The target was a nucleotidyltransferase from Pseudomonadota; the sequence used may be one domain of it.

Target sequence: MAQQERFLLALQHFDKALARLHEVLAEPTETAIVRDALIQRFEFTFEAAWKAAYRWLRARGNDVDEEAAAVIPEAFARRLIADEKGWGDMRRFRNKTSHTYDEALAMQVAAFVRQDSVRLFEALLATLRERSA

Starting binder, a 68-residue minibinder: EEEEEGISPAKRREYRALIALKKELQELFKAAEGDDDEESQDILDRMYSKVNFALGELDFEIDEEAEQ

Predicted structure:
């Protein structure tokens, strides 16, 4: 019961983070300021996403480590995510943002977020909602 | 009472402090990578992840206050 409540809270946070990412995606011009916000919202959403998957797994007695590197493969094994390559790419881009990065990398990350990350996040959110009972 | 409406100054300070910490972690990560220090890179990555999670939760809480 306590684990299910923590999962539902994590799911709510993931939903909100994704909504805020969509707000930045709706900006008509990708200035440097918009791109920085987009990357930041991507980072927030990525953390909220794998944490929600983590809480789903814990609510079912799975003793997976609380780390993205452990949770993402387990989420794939449990069919919470279907696109293992896409999530692998997303993990790699998220790792790149943990460094200081130049404009070229920032543009690459932003392009990946616009082209791939949103659909990957939306697929996980939909699956977790479907399985929230 | 009215001057407390909106986003809490303490939460804004916490948010800014975590942003500063995030940037410092990025610099430290780059240094550890340049030194081929895998142990430090692992520790810094875990800290970066936790800081991003905290920022996301605080951002949500700040947004909730703004909507009230």
């Amino acid at each position: 019961m306590a684990q299910q409540e923590r999962f539902l809270l994590a799911l709510q946070h993931f939903d909100k983070a994704l909504a805020r990412l969509h707000e930045v995606l709706a900006e008509p011009t990708e200035t440097a300021i918009v791109r920085d916000a987009l990357i930041q919202r991507f980072e927030f959403t990525f953390e909220a996403a794998w944490k929600a998957a983590y809480r789903w797994l814990r609510a079912r007695g799975n003793d997976v480590d609380e780390e993205a590197a452990a949770v993402i493969p387990e989420a794939f094994a449990r069919r919470l995510i279907a696109d293992e390559k896409g999530w692998g790419d997303m993990r790699r881009f998220r790792n790149k943002t943990s460094h200081t990065y130049d404009e070229a990398l920032a543009m690459q990350v932003a392009a990946f977020v616009r082209q791939d990350s949103v659909r990957l996040f939306e697929a996980l959110l939909a699956t977790l909602r479907e399985r929230s009972a | 009472e009215e001057e407390e409406e909106g986003i809490s100054p303490a939460k804004r300070r916490e948010y800014r402090a975590l942003i500063a910490l995030k940037k410092e972690l990025q610099e430290l990560f780059k240094a550890a990578e340049g030194d081929d220090d895998e142990e430090s890179q692992d520790i810094l990555d875990r800290m970066y992840s936790k800081v991003n999670f905290a920022l996301g939760e605080l951002d949500f809480e700040i947004d909730e206050e703004a909507e009230q």

No laboratory measurements entered this work: the structures and the effects on binding were all computed predictions.

### Design 1: L55A

Predicted outcome of L55A: it left the complex with the target unchanged. The baseline stayed as it was. L55, on the binder's second helix, packed on target F44, and the smaller A55 still did. The likely reading is that contact with F44 at this position did not depend on a large side chain.

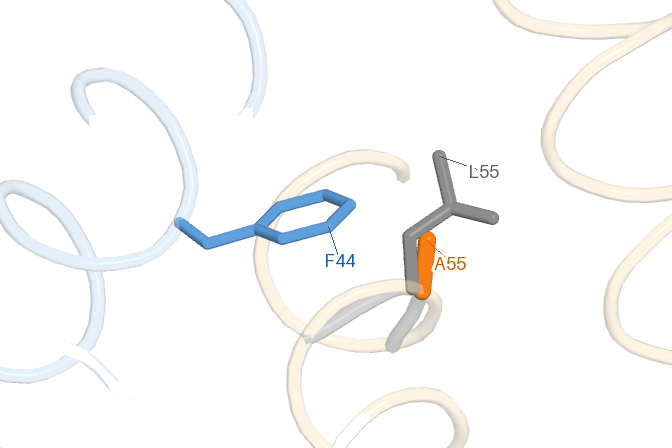
Close-up of L55A, with the old side chain in gray, the new one in orange and target residue F44 in blue. The close-ups each come from a single predicted structure, whose polar contacts are dashed; some don't hold up in repeat predictions, and the text doesn't count them.

### Design 2: K22I

The K22I variant's engagement with the target was predicted to fade, by a large margin, and the mutation was dropped. K22, on the binder's first helix, formed a salt bridge with target E43. Isoleucine carries no charge and cannot replace that pairing, which probably contributed to the loss. The model did not place this variant reliably, so its new contacts could not be read.

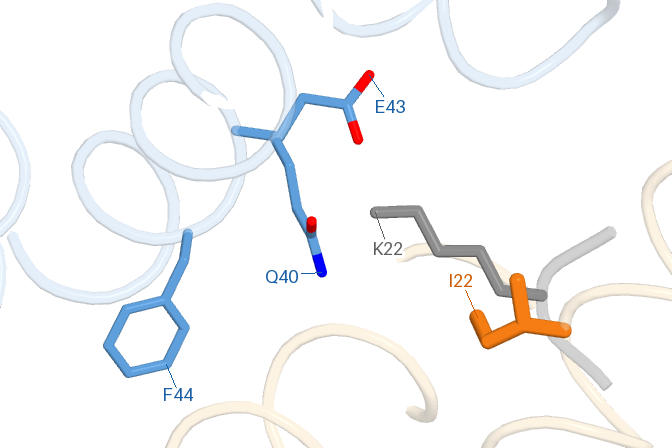
Close-up of K22I with target residues Q40, E43 and F44.

### Design 3: L55V and D59K

As far as binding the target went, L55V with D59K was predicted to be strongly detrimental. The baseline was kept. On the second helix, L55 packed on target F44, while D59 packed on F44 and formed salt bridges with target R20 and R41. Lysine at 59 would place a positive charge near two arginines, a plausible source of the trouble. The variant had no reliable modelled placement, however, and the two mutations were not tested apart.

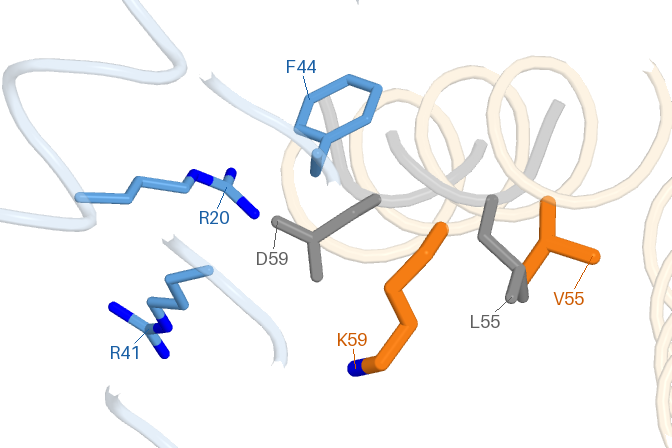
Close-up of D59K and L55V with target residues R20, R41 and F44.

### Design 4: G56L and D59E

Binding to the target under G56L with D59E was predicted to be improved, and both mutations were carried into the baseline. G56, on the second helix, had only grazed target F44; L56 packed on target A17 and F44. E59 kept the salt bridges to R20 and R41, though not the packing on F44. Added nonpolar contact at 56, with the acid at 59 retained, may explain the gain, but its division between the two mutations is unknown. Nearby, D45 gained a salt bridge with target R91, and N52 gained a hydrogen bond to E43.

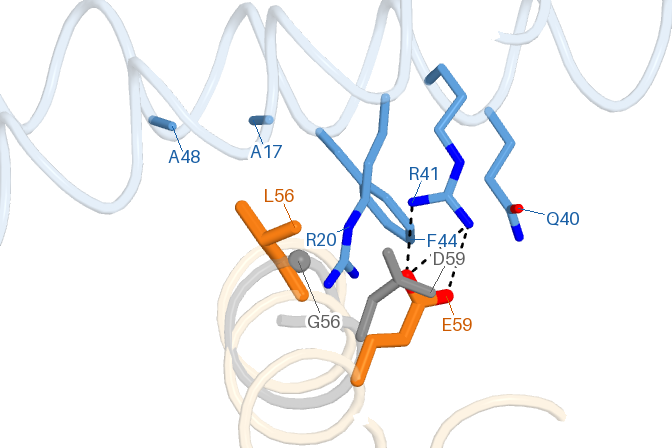
Close-up of D59E and G56L with target residues A17, R20, Q40, R41, F44 and A48.

### Design 5: Q26F

With Q26F swapped in, the binder was predicted to end up weaker, and the baseline did not change. Q26, on the first helix, had hydrogen-bonded through its side chain to the backbone of target T97. F26 instead packed on target S98, H99, T100 and Y101. Phenylalanine's side chain cannot form such a hydrogen bond, and the wider packing apparently did not compensate. Two other contacts also disappeared: the hydrogen bond from E33 to H99 and the salt bridge from R46 to E67.

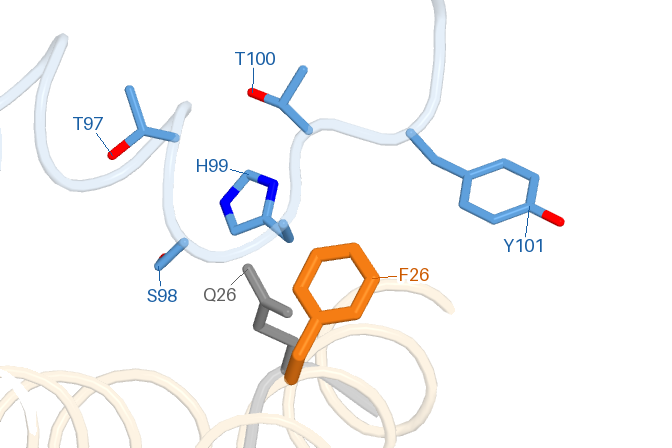
Close-up of Q26F with target residues T97, S98, H99, T100 and Y101.

### Design 6: F60I

Predicted outcome of F60I: it stabilized the complex with the target. The mutation joined the baseline. F60, on the second helix, packed on target H13, K16 and R20; I60 kept the first two and gave up R20. Binder F53 gained packing on H13, but D45 lost its salt bridge with R91, E59 lost its salt bridge with R41, and N52 lost its hydrogen bond to E43. On balance the contacts do not explain the improvement. They show only that a smaller nonpolar side chain could hold the H13 and K16 surface.

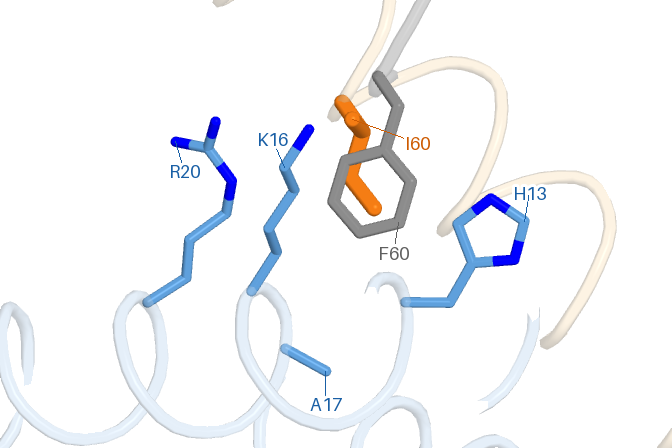
Close-up of F60I with target residues H13, K16, A17 and R20.

### Design 7: K50D

The K50D variant's engagement with the target was predicted to remain steady, and the baseline was retained. K50, on the second helix, had no lasting contact with the target, and D50 only brushed target K51. Reversing the charge probably mattered little because the position took so little part in the interface.

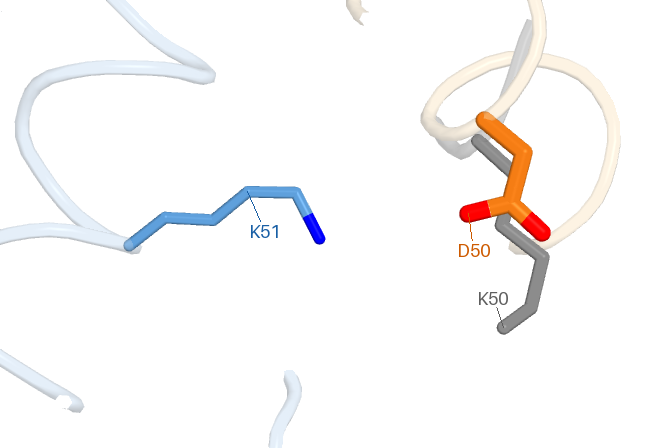
Close-up of K50D with target residue K51.

### Design 8: D45E and Y48D

As far as binding the target went, D45E with Y48D was predicted to be strongly detrimental, and neither mutation was kept. On the second helix, D45 formed a salt bridge with target R94; E45 kept it and added one with R91. Y48 had hydrogen-bonded to E43 and to the backbone of T97 while packing on E43, R94 and S98. D48 barely reached R94. Losing the broad, aromatic tyrosine is the likelier cause, since the acid at 45 still found its arginines, but the pair was not separated.

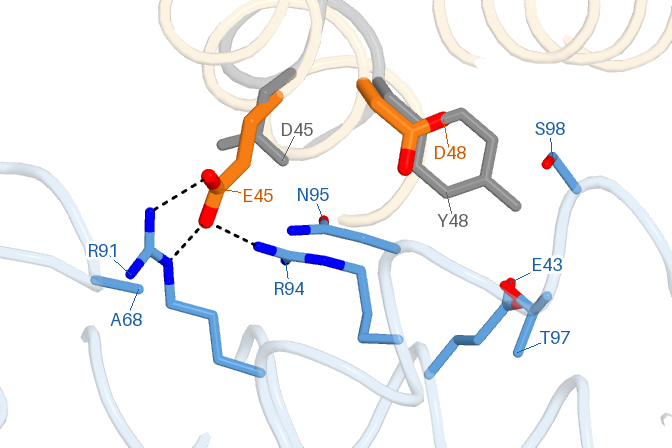
Close-up of Y48D and D45E with target residues E43, A68, R91, R94, N95, T97 and S98.

### Design 9: E27W and L56V

Binding to the target under E27W with L56V was predicted to be preserved, with no change to the baseline. On the first helix, E27 had only touched target T100, whereas W27 packed on it. On the second, V56 kept L56's packing on F44 but lost A17. The larger side chain at 27 may have offset the smaller one at 56, although either mutation could equally have been neutral alone.

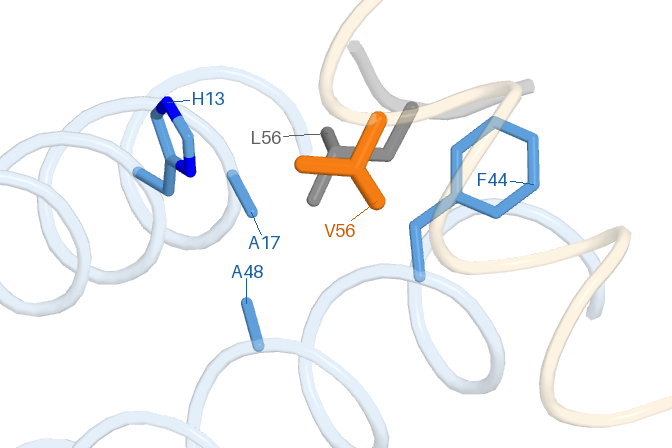
Close-up of L56V with target residues H13, A17, F44 and A48.

### Design 10: K22L and E59N

With K22L and E59N swapped in, the binder was predicted to end up far weaker. The baseline stood. L22 made no steady contact where K22 had paired with target E43. At 59, the glutamate's packing on F44 gave way to slight contact between N59 and target R20 and F44. Both mutations removed a charge that suited the surface opposite, which probably hurt, but their shares cannot be told apart.

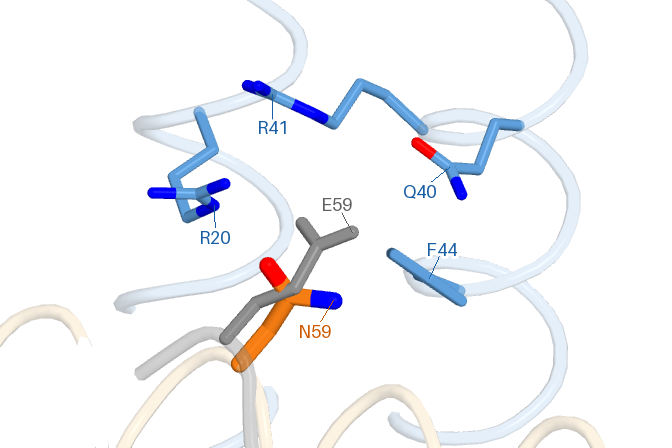
Close-up of E59N with target residues R20, Q40, R41 and F44.

### Design 11: Y48E

Predicted outcome of Y48E: it destabilized the complex with the target, and the baseline kept its tyrosine. Y48 had hydrogen-bonded to target E43 and to the backbone of T97, and had packed on E43, R94 and S98. E48 kept only the packing on S98 and sat close to E43, where two negative charges would be expected to repel. Q26 also lost its hydrogen bond to the T97 backbone, and F29 its packing on S98.

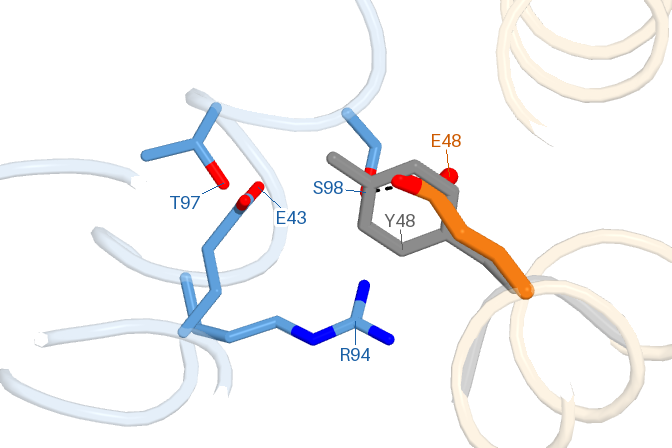
Close-up of Y48E with target residues E43, R94, T97 and S98.

### Design 12: Q26L and E64I

The engagement of the Q26L and E64I variant with the target was predicted to fade sharply, and both mutations were discarded. Q26 had hydrogen-bonded to the backbone of target T97 and packed on S98 and H99. E64, on the second helix, had formed a salt bridge with target K16. Neither leucine nor isoleucine can replace those polar interactions, a likely factor. The new placement was unreliable, and the two effects remain mixed.

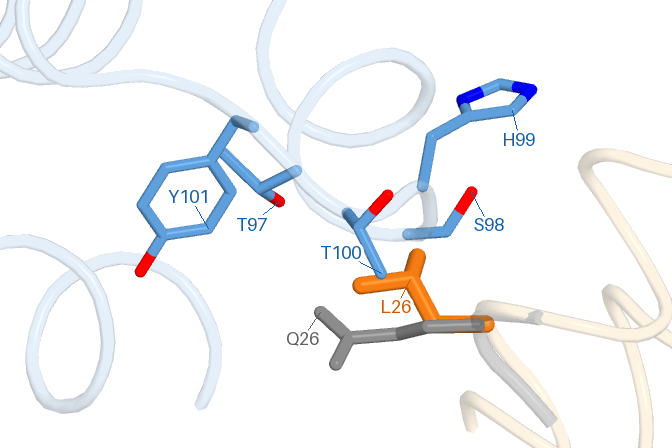
Close-up of Q26L, laid onto the earlier design's pose, with target residues T97, S98, H99, T100 and Y101.

### Design 13: S49P and I60S

As far as binding the target went, S49P with I60S was predicted to be strongly detrimental, leaving the baseline in place. S49, on the second helix, had hydrogen-bonded to target E47; P49 merely skimmed E47, W50 and R94. S60 exchanged packing on H13 and K16 for a hydrogen bond to K16. Proline generally disrupts helices, so it may have done much of the damage, but the loss of nonpolar surface at 60 cannot be excluded.

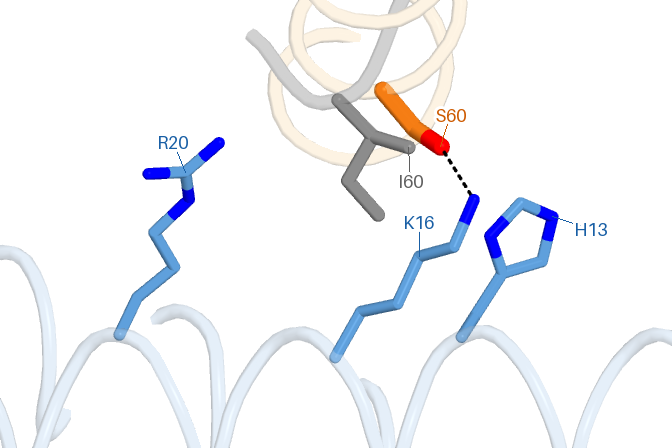
Close-up of I60S with target residues H13, K16 and R20.

### Design 14: K22L and D45Y

Binding to the target under K22L with D45Y was predicted to be severely impaired, and the baseline was unaltered. K22 had paired with target E43, and D45 with target R94. Neither replacement carries the charge needed for those salt bridges, which probably weakened the complex. No dependable placement was modelled, so new contacts and separate contributions stay unknown.

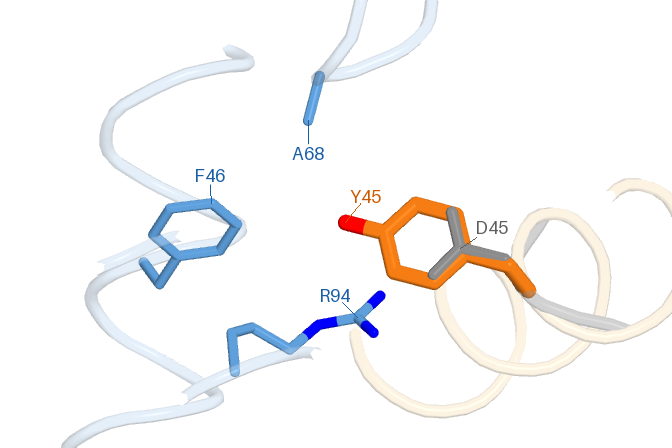
Close-up of D45Y, laid onto the earlier design's pose, with target residues F46, A68 and R94.

### Design 15: F29T and L56Q

With F29T and L56Q swapped in, the binder was predicted to end up weaker, so neither was adopted. F29, on the first helix, packed on target S98 and H99; the smaller T29 kept only H99. Q56 gained a hydrogen bond to the backbone of F44 and still packed on F44, but lost A17. Reduced nonpolar contact at both sites may have outweighed the new hydrogen bond.

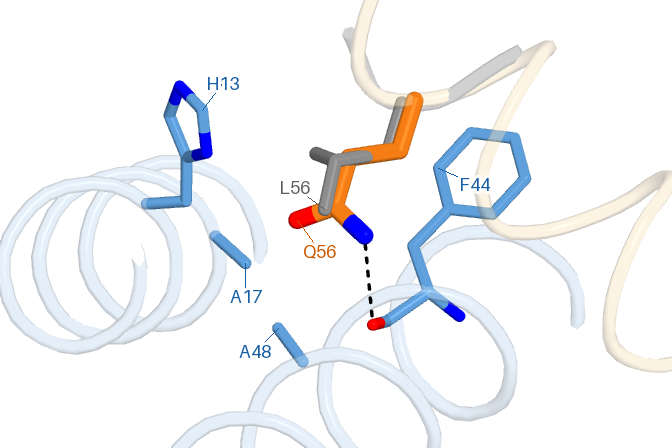
Close-up of L56Q with target residues H13, A17, F44 and A48.

### Design 16: K30S

Predicted outcome of K30S: it stabilized the complex with the target, and S30 entered the baseline. K30, on the first helix, had only brushed target H99 and T100. S30 hydrogen-bonded to both the side chain and the backbone of T100, and neighboring Q26 gained packing on T100. A small polar side chain probably suited this loop residue better than a long charged one.

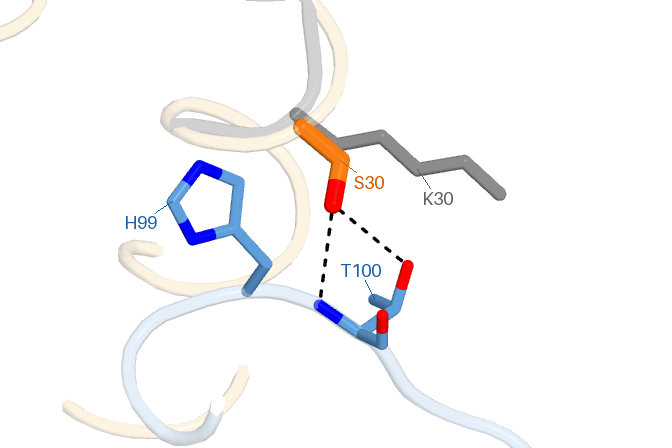
Close-up of K30S with target residues H99 and T100.

### Design 17: F29M and F53Y

The engagement of the F29M and F53Y variant with the target was predicted to intensify, and both mutations were carried forward. M29 preserved the packing on target S98 and H99. On the second helix, F53 had packed on H13, A48 and K51; Y53 kept these, added E47 and formed a hydrogen bond to H13. Tyrosine's hydroxyl, joined to an aromatic ring, offers a plausible reason, though the contribution of F29M was not isolated.

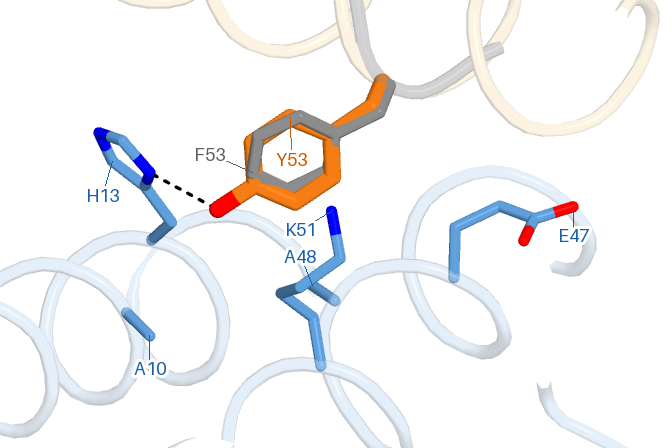
Close-up of F53Y with target residues A10, H13, E47, A48 and K51.

### Overall best design

The best design was the one carrying F29M, K30S, F53Y, G56L, D59E and F60I, predicted to bind far better than the starting binder.

Best binder sequence: EEEEEGISPAKRREYRALIALKKELQELMSAAEGDDDEESQDILDRMYSKVNYALLELEIEIDEEAEQ

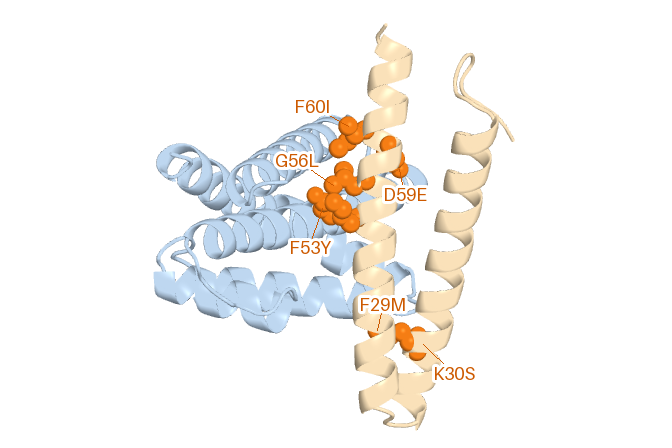
The whole complex, with the target in pale blue, the binder in pale orange and the side chains that differ from the start as orange spheres.

### What this target wants from a binder

The predictions favored charges matched to the target: a lysine at 22 facing E43, and acids at 45 and 59 facing R94 and R20. Every design that replaced K22 fared far worse, though only K22I was tested alone. The evidence at 45 and 59 came from paired mutations and is less certain.

Around T97 to T100, side chains that could hydrogen-bond were favored: glutamine at 26, serine at 30 and tyrosine at 48. Phenylalanine at 26 and glutamate at 48 each did worse alone.

Along the second helix, nonpolar contact suited 56 and 60, and tyrosine at 53 combined packing with a hydrogen bond to H13. Size needed no maximizing: isoleucine surpassed phenylalanine at 60, and alanine matched leucine at 55. Position 50 tolerated a charge reversal.

The predictions advise against uncharged residues at 22, a negative charge at 48 beside E43 and, more tentatively, lysine at 59 or proline at 49.